# Designing a minibinder against a Weissella capsid protein

The target, a capsid protein from Weissella or possibly one domain of it: MNNDNFLEQLQRSLNNNLELPLQVKRTFLTDEPSIALFPVPGGGVTTEYWDGTKDMDYMWQLMVQVNSAEQAATAMWAIYGYLADDELEVNSSDGSYIFNSMQIQQPTLEGEKNGMIVWSISGTAKLTIENTEE

The starting minibinder: NSDFDGFTAEEVLEMIIELSEQIIEVIEENPGDLNDPSVKKELKSLTFQMSKAIKTRIKLVKKAAQ

The two are predicted to dock like this:
């Protein structure tokens, strides 16, 4: 996955703007209570312009893995509500991308793992990457 | 879009609270069984309704602020 700044900024946005039972980590799920955020396949350049500017899909997934049904639901819906707002901004810190919008799917209960409830959200960020080459 | 004309933001918030309670109840009534397809199907229906309610409320709050 090619744009680590976006995922870092998404992680920071969630942790800074929501009161979550656990901090979001850029990792894959472990065997402990966690909220994991990671890139998934299927994204990439969707349009390339004459000046080298590119529109890009960045696909990601977030998973909430906790023991409490109330904590799982509360965290998941807070995250969904924050990300579903069409005024959402997840701006770069280093100019590596321009954030255009977020497409987000409804949350899905994945099931149970080691006595923990696992919920997921999948999303696609629509980004523009300006040409840094001359 | 016309689906949203009959409710206030406060009414939709009440629906969100009720849906959240229903989702929690289904999970708590099925301990150890959350991998069961019938439980997942019920939760999928509730999460669809909840997602729709949340999006509706976001729009209604913004509409009222304009």
């Amino acid at each position: 996955m090619n744009n680590d700044n976006f995922l870092e900024q998404l992680q920071r946005s969630l942790n800074n703007n929501l009161e979550l039972p656990l901090q979001v980590k850029r990792t894959f799920l472990t065997d402990e209570p966690s909220i994991a955020l990671f890139p998934v396949p299927g994204g990439g350049v969707t349009t390339e312009y004459w000046d080298g500017t590119k529109d890009m899909d960045y696909m990601w997934q977030l998973m909430v893995q906790v023991n409490s049904a109330e904590q799982a639901a509360t965290a998941m819906w807070a995250i969904y509500g924050y990300l579903a707002d069409d005024e959402l901004e997840v701006n770069s810190s280093d100019g590596s991308y321009i954030f255009n919008s977020m497409q987000i799917q409804q949350p899905t209960l994945e099931g149970e793992k080691n006595g923990m409830i696992v919920w997921s959200i999948s999303g696609t960020a629509k980004l523009t990457i300006e040409n840094t080459e001359e | 879009n016309s689906d949203f004309d009959g409710f206030t933001a406060e009414e939709v918030l009440e629906m969100i609270i009720e849906l959240s309670e229903q989702i929690i109840e289904v999970i708590e009534e099925n301990p150890g069984d959350l991998n069961d397809p019938s439980v997942k199907k019920e939760l999928k229906s509730l999460t669809f309704q909840m997602s729709k309610a949340i999006k509706t409320r976001i729009k209604l709050v913004k509409k009222a602020a304009q």

The binder has 66 residues, so any higher number belongs to the target. Binder helix 1 rests against target A69, A73, I117 and W119, and the following loop meets the strand around target E112. Helix 2 crosses target L109, W77 and Y80 to reach the acidic stretch D85, D86 and E87.

All structures and binding effects described here are computed, not measured.

## Helix 2 and the loop before it

The first variant changes S to N at position 51 and K to R at position 62. By the model, it is much less likely to bind than the starting design. Originally, S51 lies against target Y80, and K62 forms salt bridges with D85 and D86. The variant cannot be placed reliably, so its contacts offer no explanation.

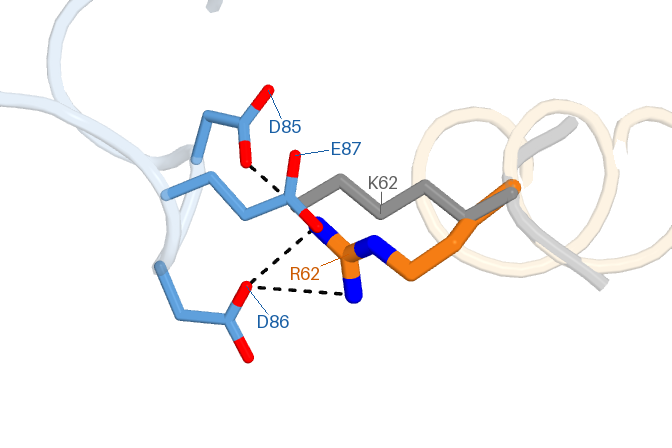
K to R at position 62 near target D85, D86 and E87, with the old side chain gray, the new one orange and target residues blue. In every panel, a dashed line is a polar contact in that particular model; some don't hold up in repeat predictions, and the text doesn't count them.

Changing G to S at position 32 and F to E at position 48 makes predicted binding less likely. E48 keeps the contact with target Q106, but position 32 loses its backbone hydrogen bond to E112, and L34 leaves target I117. Glycine may allow a loop shape that serine disfavors.

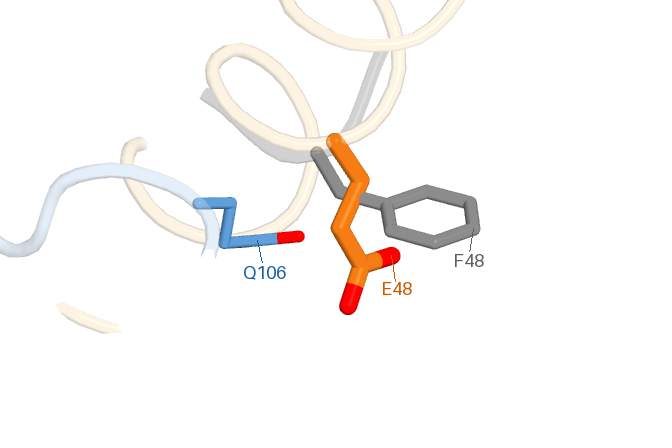
F to E at position 48 beside target Q106.

Next come I to Y at position 54, K to F at position 55 and K to N at position 62. The model finds binding far less likely. Y54 still meets target W77 and Y80, but F55 loses A84, and N62 offers D85 a hydrogen bond in place of the salt bridges. Weaker charge pairing may contribute, although binder K59 now pairs with D86.

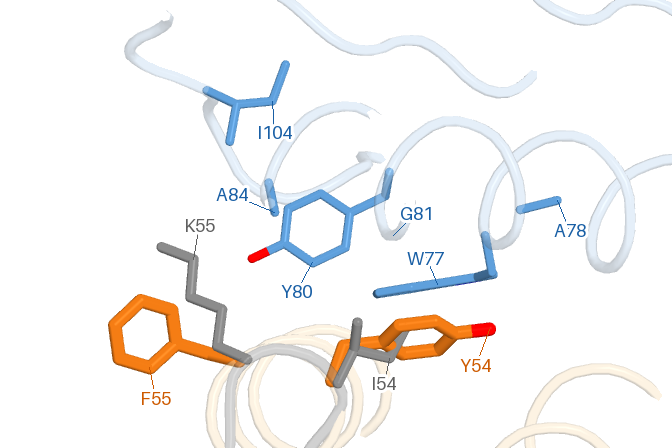
I to Y at position 54 and K to F at position 55, with target W77, Y80, G81 and A84.

## Both helices and the hydrophobic patch

With E to F at position 28, L to M at position 43 and S to L at position 51, modelled binding is much less likely. The original residues touch target A69, L109 and Y80, respectively. No dependable arrangement emerges for the variant, so crowding by larger side chains is only a guess.

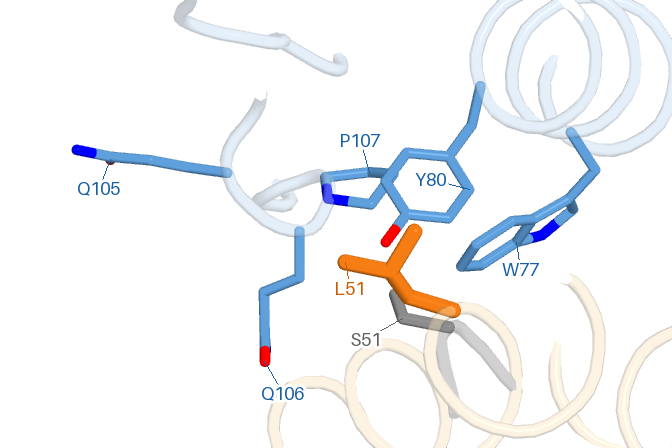
S to L at position 51, overlaid on the earlier design's pose, near target W77, Y80 and Q106.

Another variant combines I to E at position 23, F to W at position 48 and S to N at position 51. It is far less likely to bind, by the model, and its placement is uncertain. I23 normally nestles against target W77 and W119, where burying a charge would plausibly be costly.

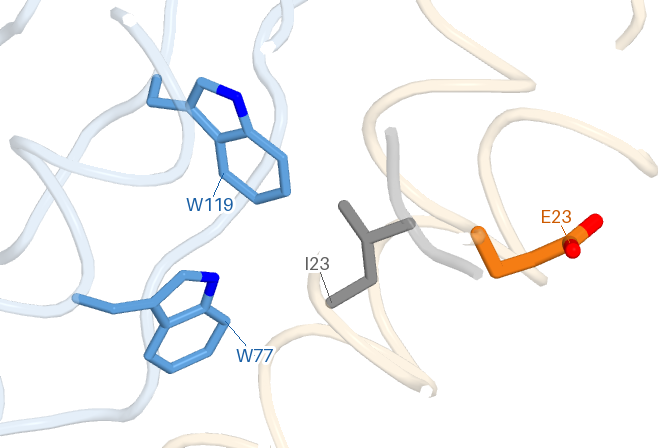
I to E at position 23, overlaid on the earlier design's pose, near target W77 and W119.

Mutating I to L at position 23, L to F at position 34 and K to R at position 62 lowers the predicted likelihood of binding. Each keeps its packing partners, and R62 adds a salt bridge to target E87. However, positions 34 and 35 lose their hydrogen bonds to target E112, and I27 trades W119 for L109, suggesting a shifted fit.

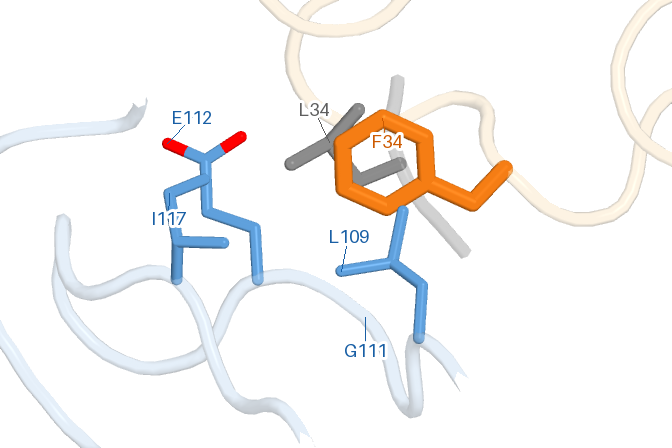
L to F at position 34 among target L109, G111, E112 and I117.

Pairing I to L at position 23 with I to L at position 54 gives a design the model rates much less likely to bind. Both leucines keep their aromatic partners, and only the contact of K55 with target A84 disappears. The contacts do not explain so large a drop.

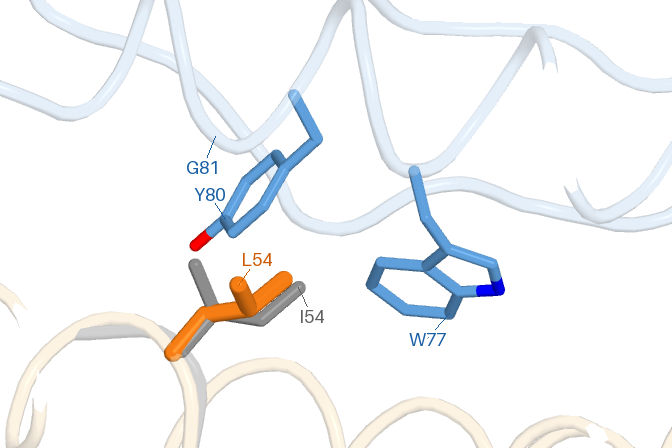
I to L at position 54 beside target W77, Y80 and G81.

After I to Y at position 24 and F to W at position 48, binding is computed to be far less likely. Y24 keeps target E70 but loses A69 and A73, while I27 loses A69, I117 and W119. The bulky tyrosine may lift helix 1 away, outweighing a new backbone hydrogen bond between W48 and target Q106.

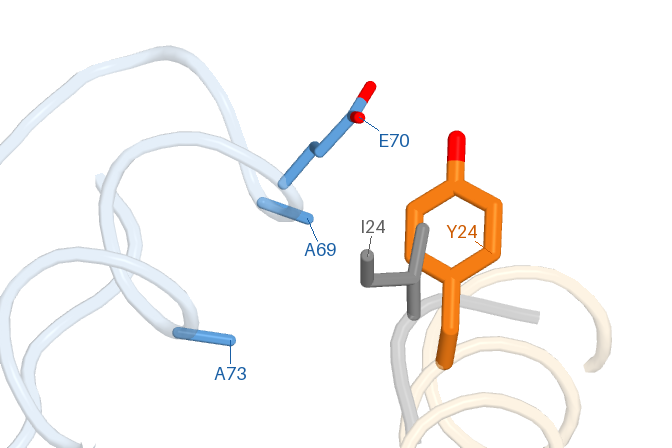
I to Y at position 24 beside target A69, E70 and A73.

## The surface around target A84

The mutations I to R at position 24 and I to K at position 58 leave the design much less likely to bind, by the model. The isoleucines cover target alanines, including A69 and A84, which probably suit charged replacements poorly. There is no trustworthy structure to check this against.

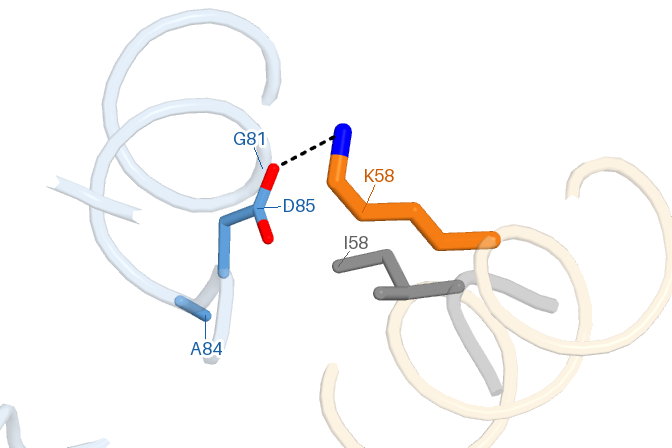
I to K at position 58 near target G81, A84 and D85.

A variant with L to F at position 43 and K to V at position 55 is predicted to be less likely to bind. F43 stays on target L109, but V55 only grazes Y80 and A84. Binder I58 also loses A84 and I27 loses W119, suggesting looser packing along both helices.

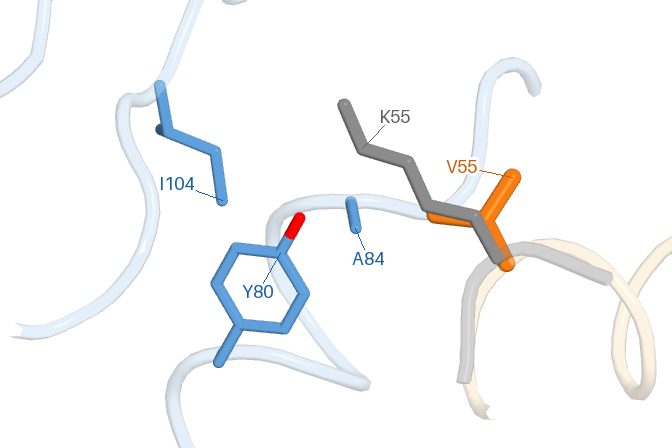
K to V at position 55 near target Y80, A84 and I104.

For L to T at position 34 with K to L at position 55, the model makes binding far less likely and settles on no clear complex. L34 originally sits among target L109, G111, E112 and I117, a surface that the smaller, polar threonine may cover poorly.

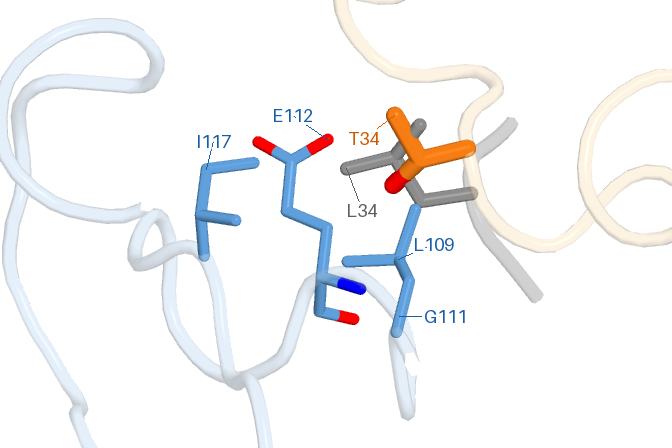
L to T at position 34 with target L109, G111, E112 and I117.

Changing F to Q at position 48 and I to V at position 58 makes modelled binding much less likely. Q48 scarcely reaches target Q106, and V58 keeps D85 but loses A84, as does K55. Reduced nonpolar coverage is a plausible cause. The starting sequence remains the best design so far.

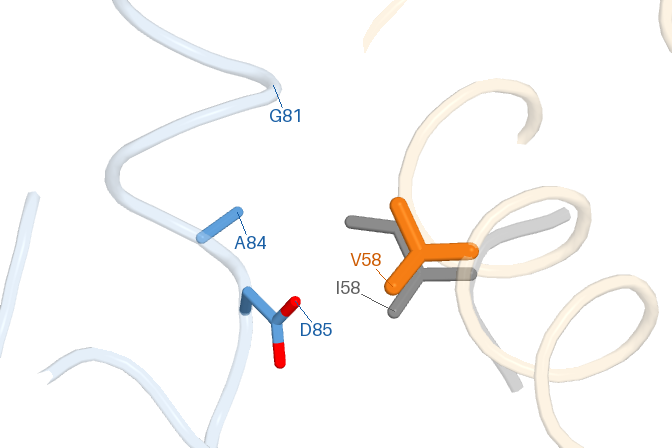
I to V at position 58 near target G81, A84 and D85.

## The loop and the helix faces

The next variant carries P to R at position 31 and T to S at position 47. By the model, it is much more likely to bind. Where P31 only brushes target E112, R31 hydrogen-bonds to the backbone of N67 and G115 and lies against I117. S47 keeps target W77 but gives up W119. Arginine's reach may anchor the loop, though neither mutation is tested alone. Both are carried forward.

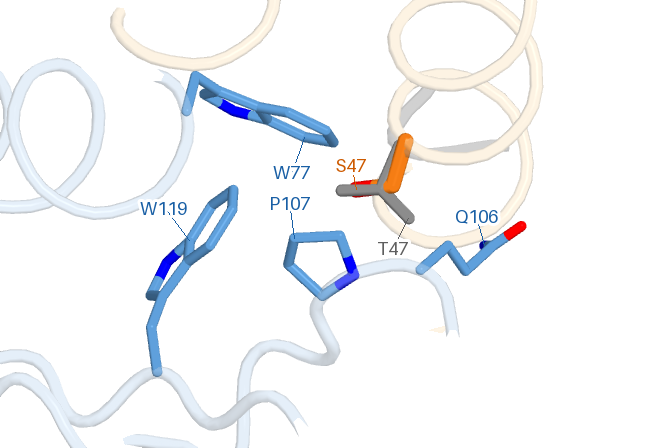
T to S at position 47 with target W77, Q106, P107 and W119.

Added to this design, I to V at position 23, D to H at position 33 and K to H at position 55 make predicted binding less likely. The histidines gain hydrogen bonds to target E112 and Y80, but V23 no longer reaches W77, and I27 loses L109. The polar gains may not repay the lost packing. These mutations are dropped.

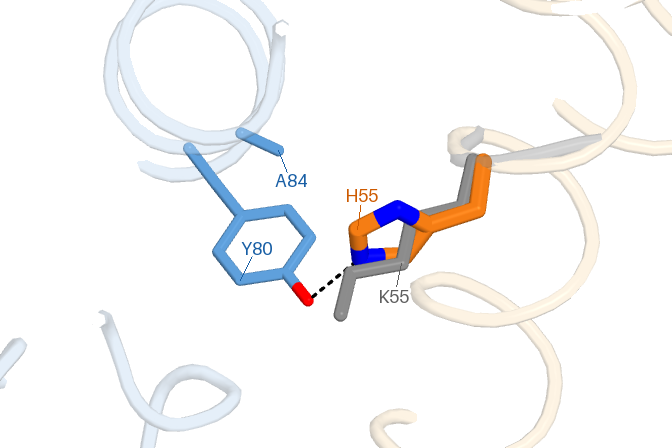
K to H at position 55 beside target Y80 and A84.

With K to R at position 40, L to I at position 43 and S to A at position 51, the model finds binding more likely than for the best design so far. R40 hydrogen-bonds to the target backbone at L109 as well as E110, and I43 stays on L109. A51 touches W77 as well as Y80, and R31 gains a salt bridge to E112. A small nonpolar residue plausibly suits those aromatic rings. All three mutations are kept.

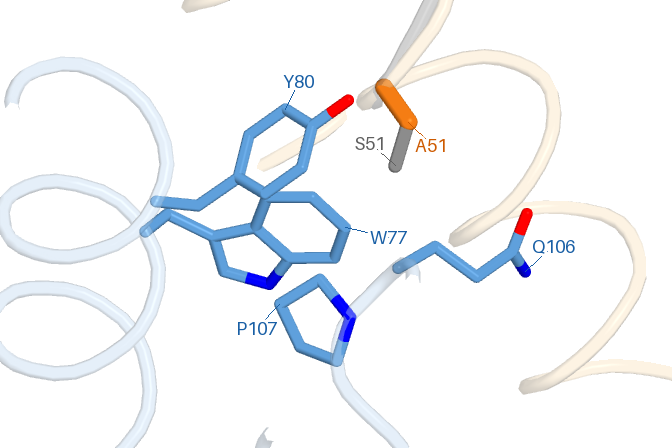
S to A at position 51 with target W77, Y80, Q106 and P107.

Mutating E to D at position 18, S to E at position 45 and Q to M at position 49 leaves the design about as likely to bind, by the model. None of these positions consistently touches the target before or after, which may explain the result. The mutations are not kept.

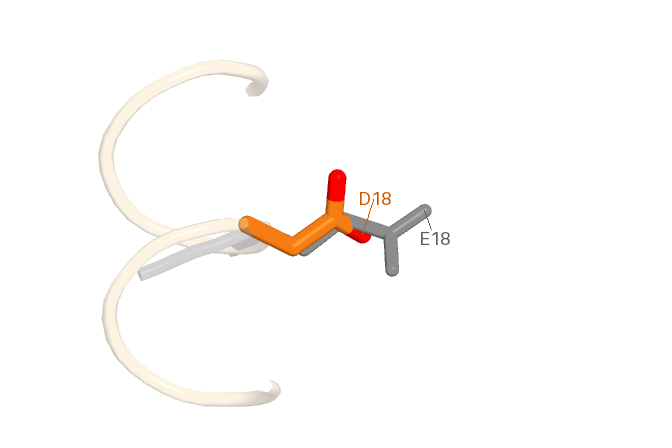
E to D at position 18, with no target residue close enough to draw.

## What this target wants from a binder

The best design overall: NSDFDGFTAEEVLEMIIELSEQIIEVIEENRGDLNDPSVRKEIKSLSFQMAKAIKTRIKLVKKAAQ

It carries R31, R40, I43, S47 and A51. The model is confident of its interface and rates it much more likely to bind than the start.

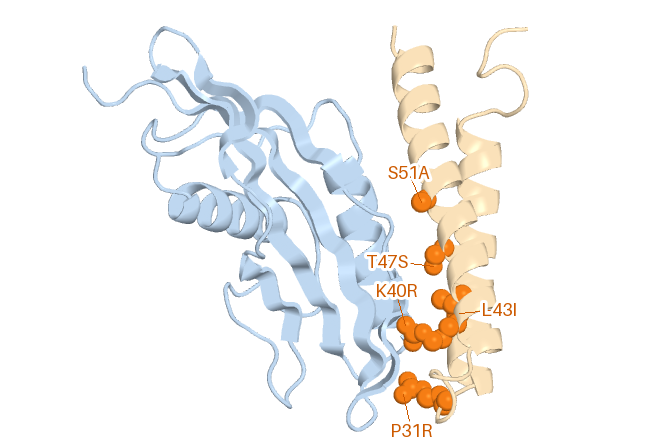
The final complex, with the target pale blue, the binder pale orange and side chains that differ from the start as orange spheres.

The predictions favor a closely fitted hydrophobic center. Binder I23, I24 and I27 cover target A69, A73, W77 and W119, while I43 meets L109, M50 and I54 meet W77, and I58 meets A84. Small residues at positions 47 and 51 appear to suit the surface around W77.

Around this center, they favor arginines at positions 31 and 40 that reach the target backbone, G32 and L34 in the loop, and a positive charge at position 62 facing target D85 and D86.

They argue against charges at positions 23, 24 and 58, larger residues at 24 and 51, and loop changes that lose hydrogen bonds to target E112. Even conservative replacements of the interface isoleucines occur only in variants with poorer predictions. Because every variant combines mutations, each of these single-position preferences remains an inference.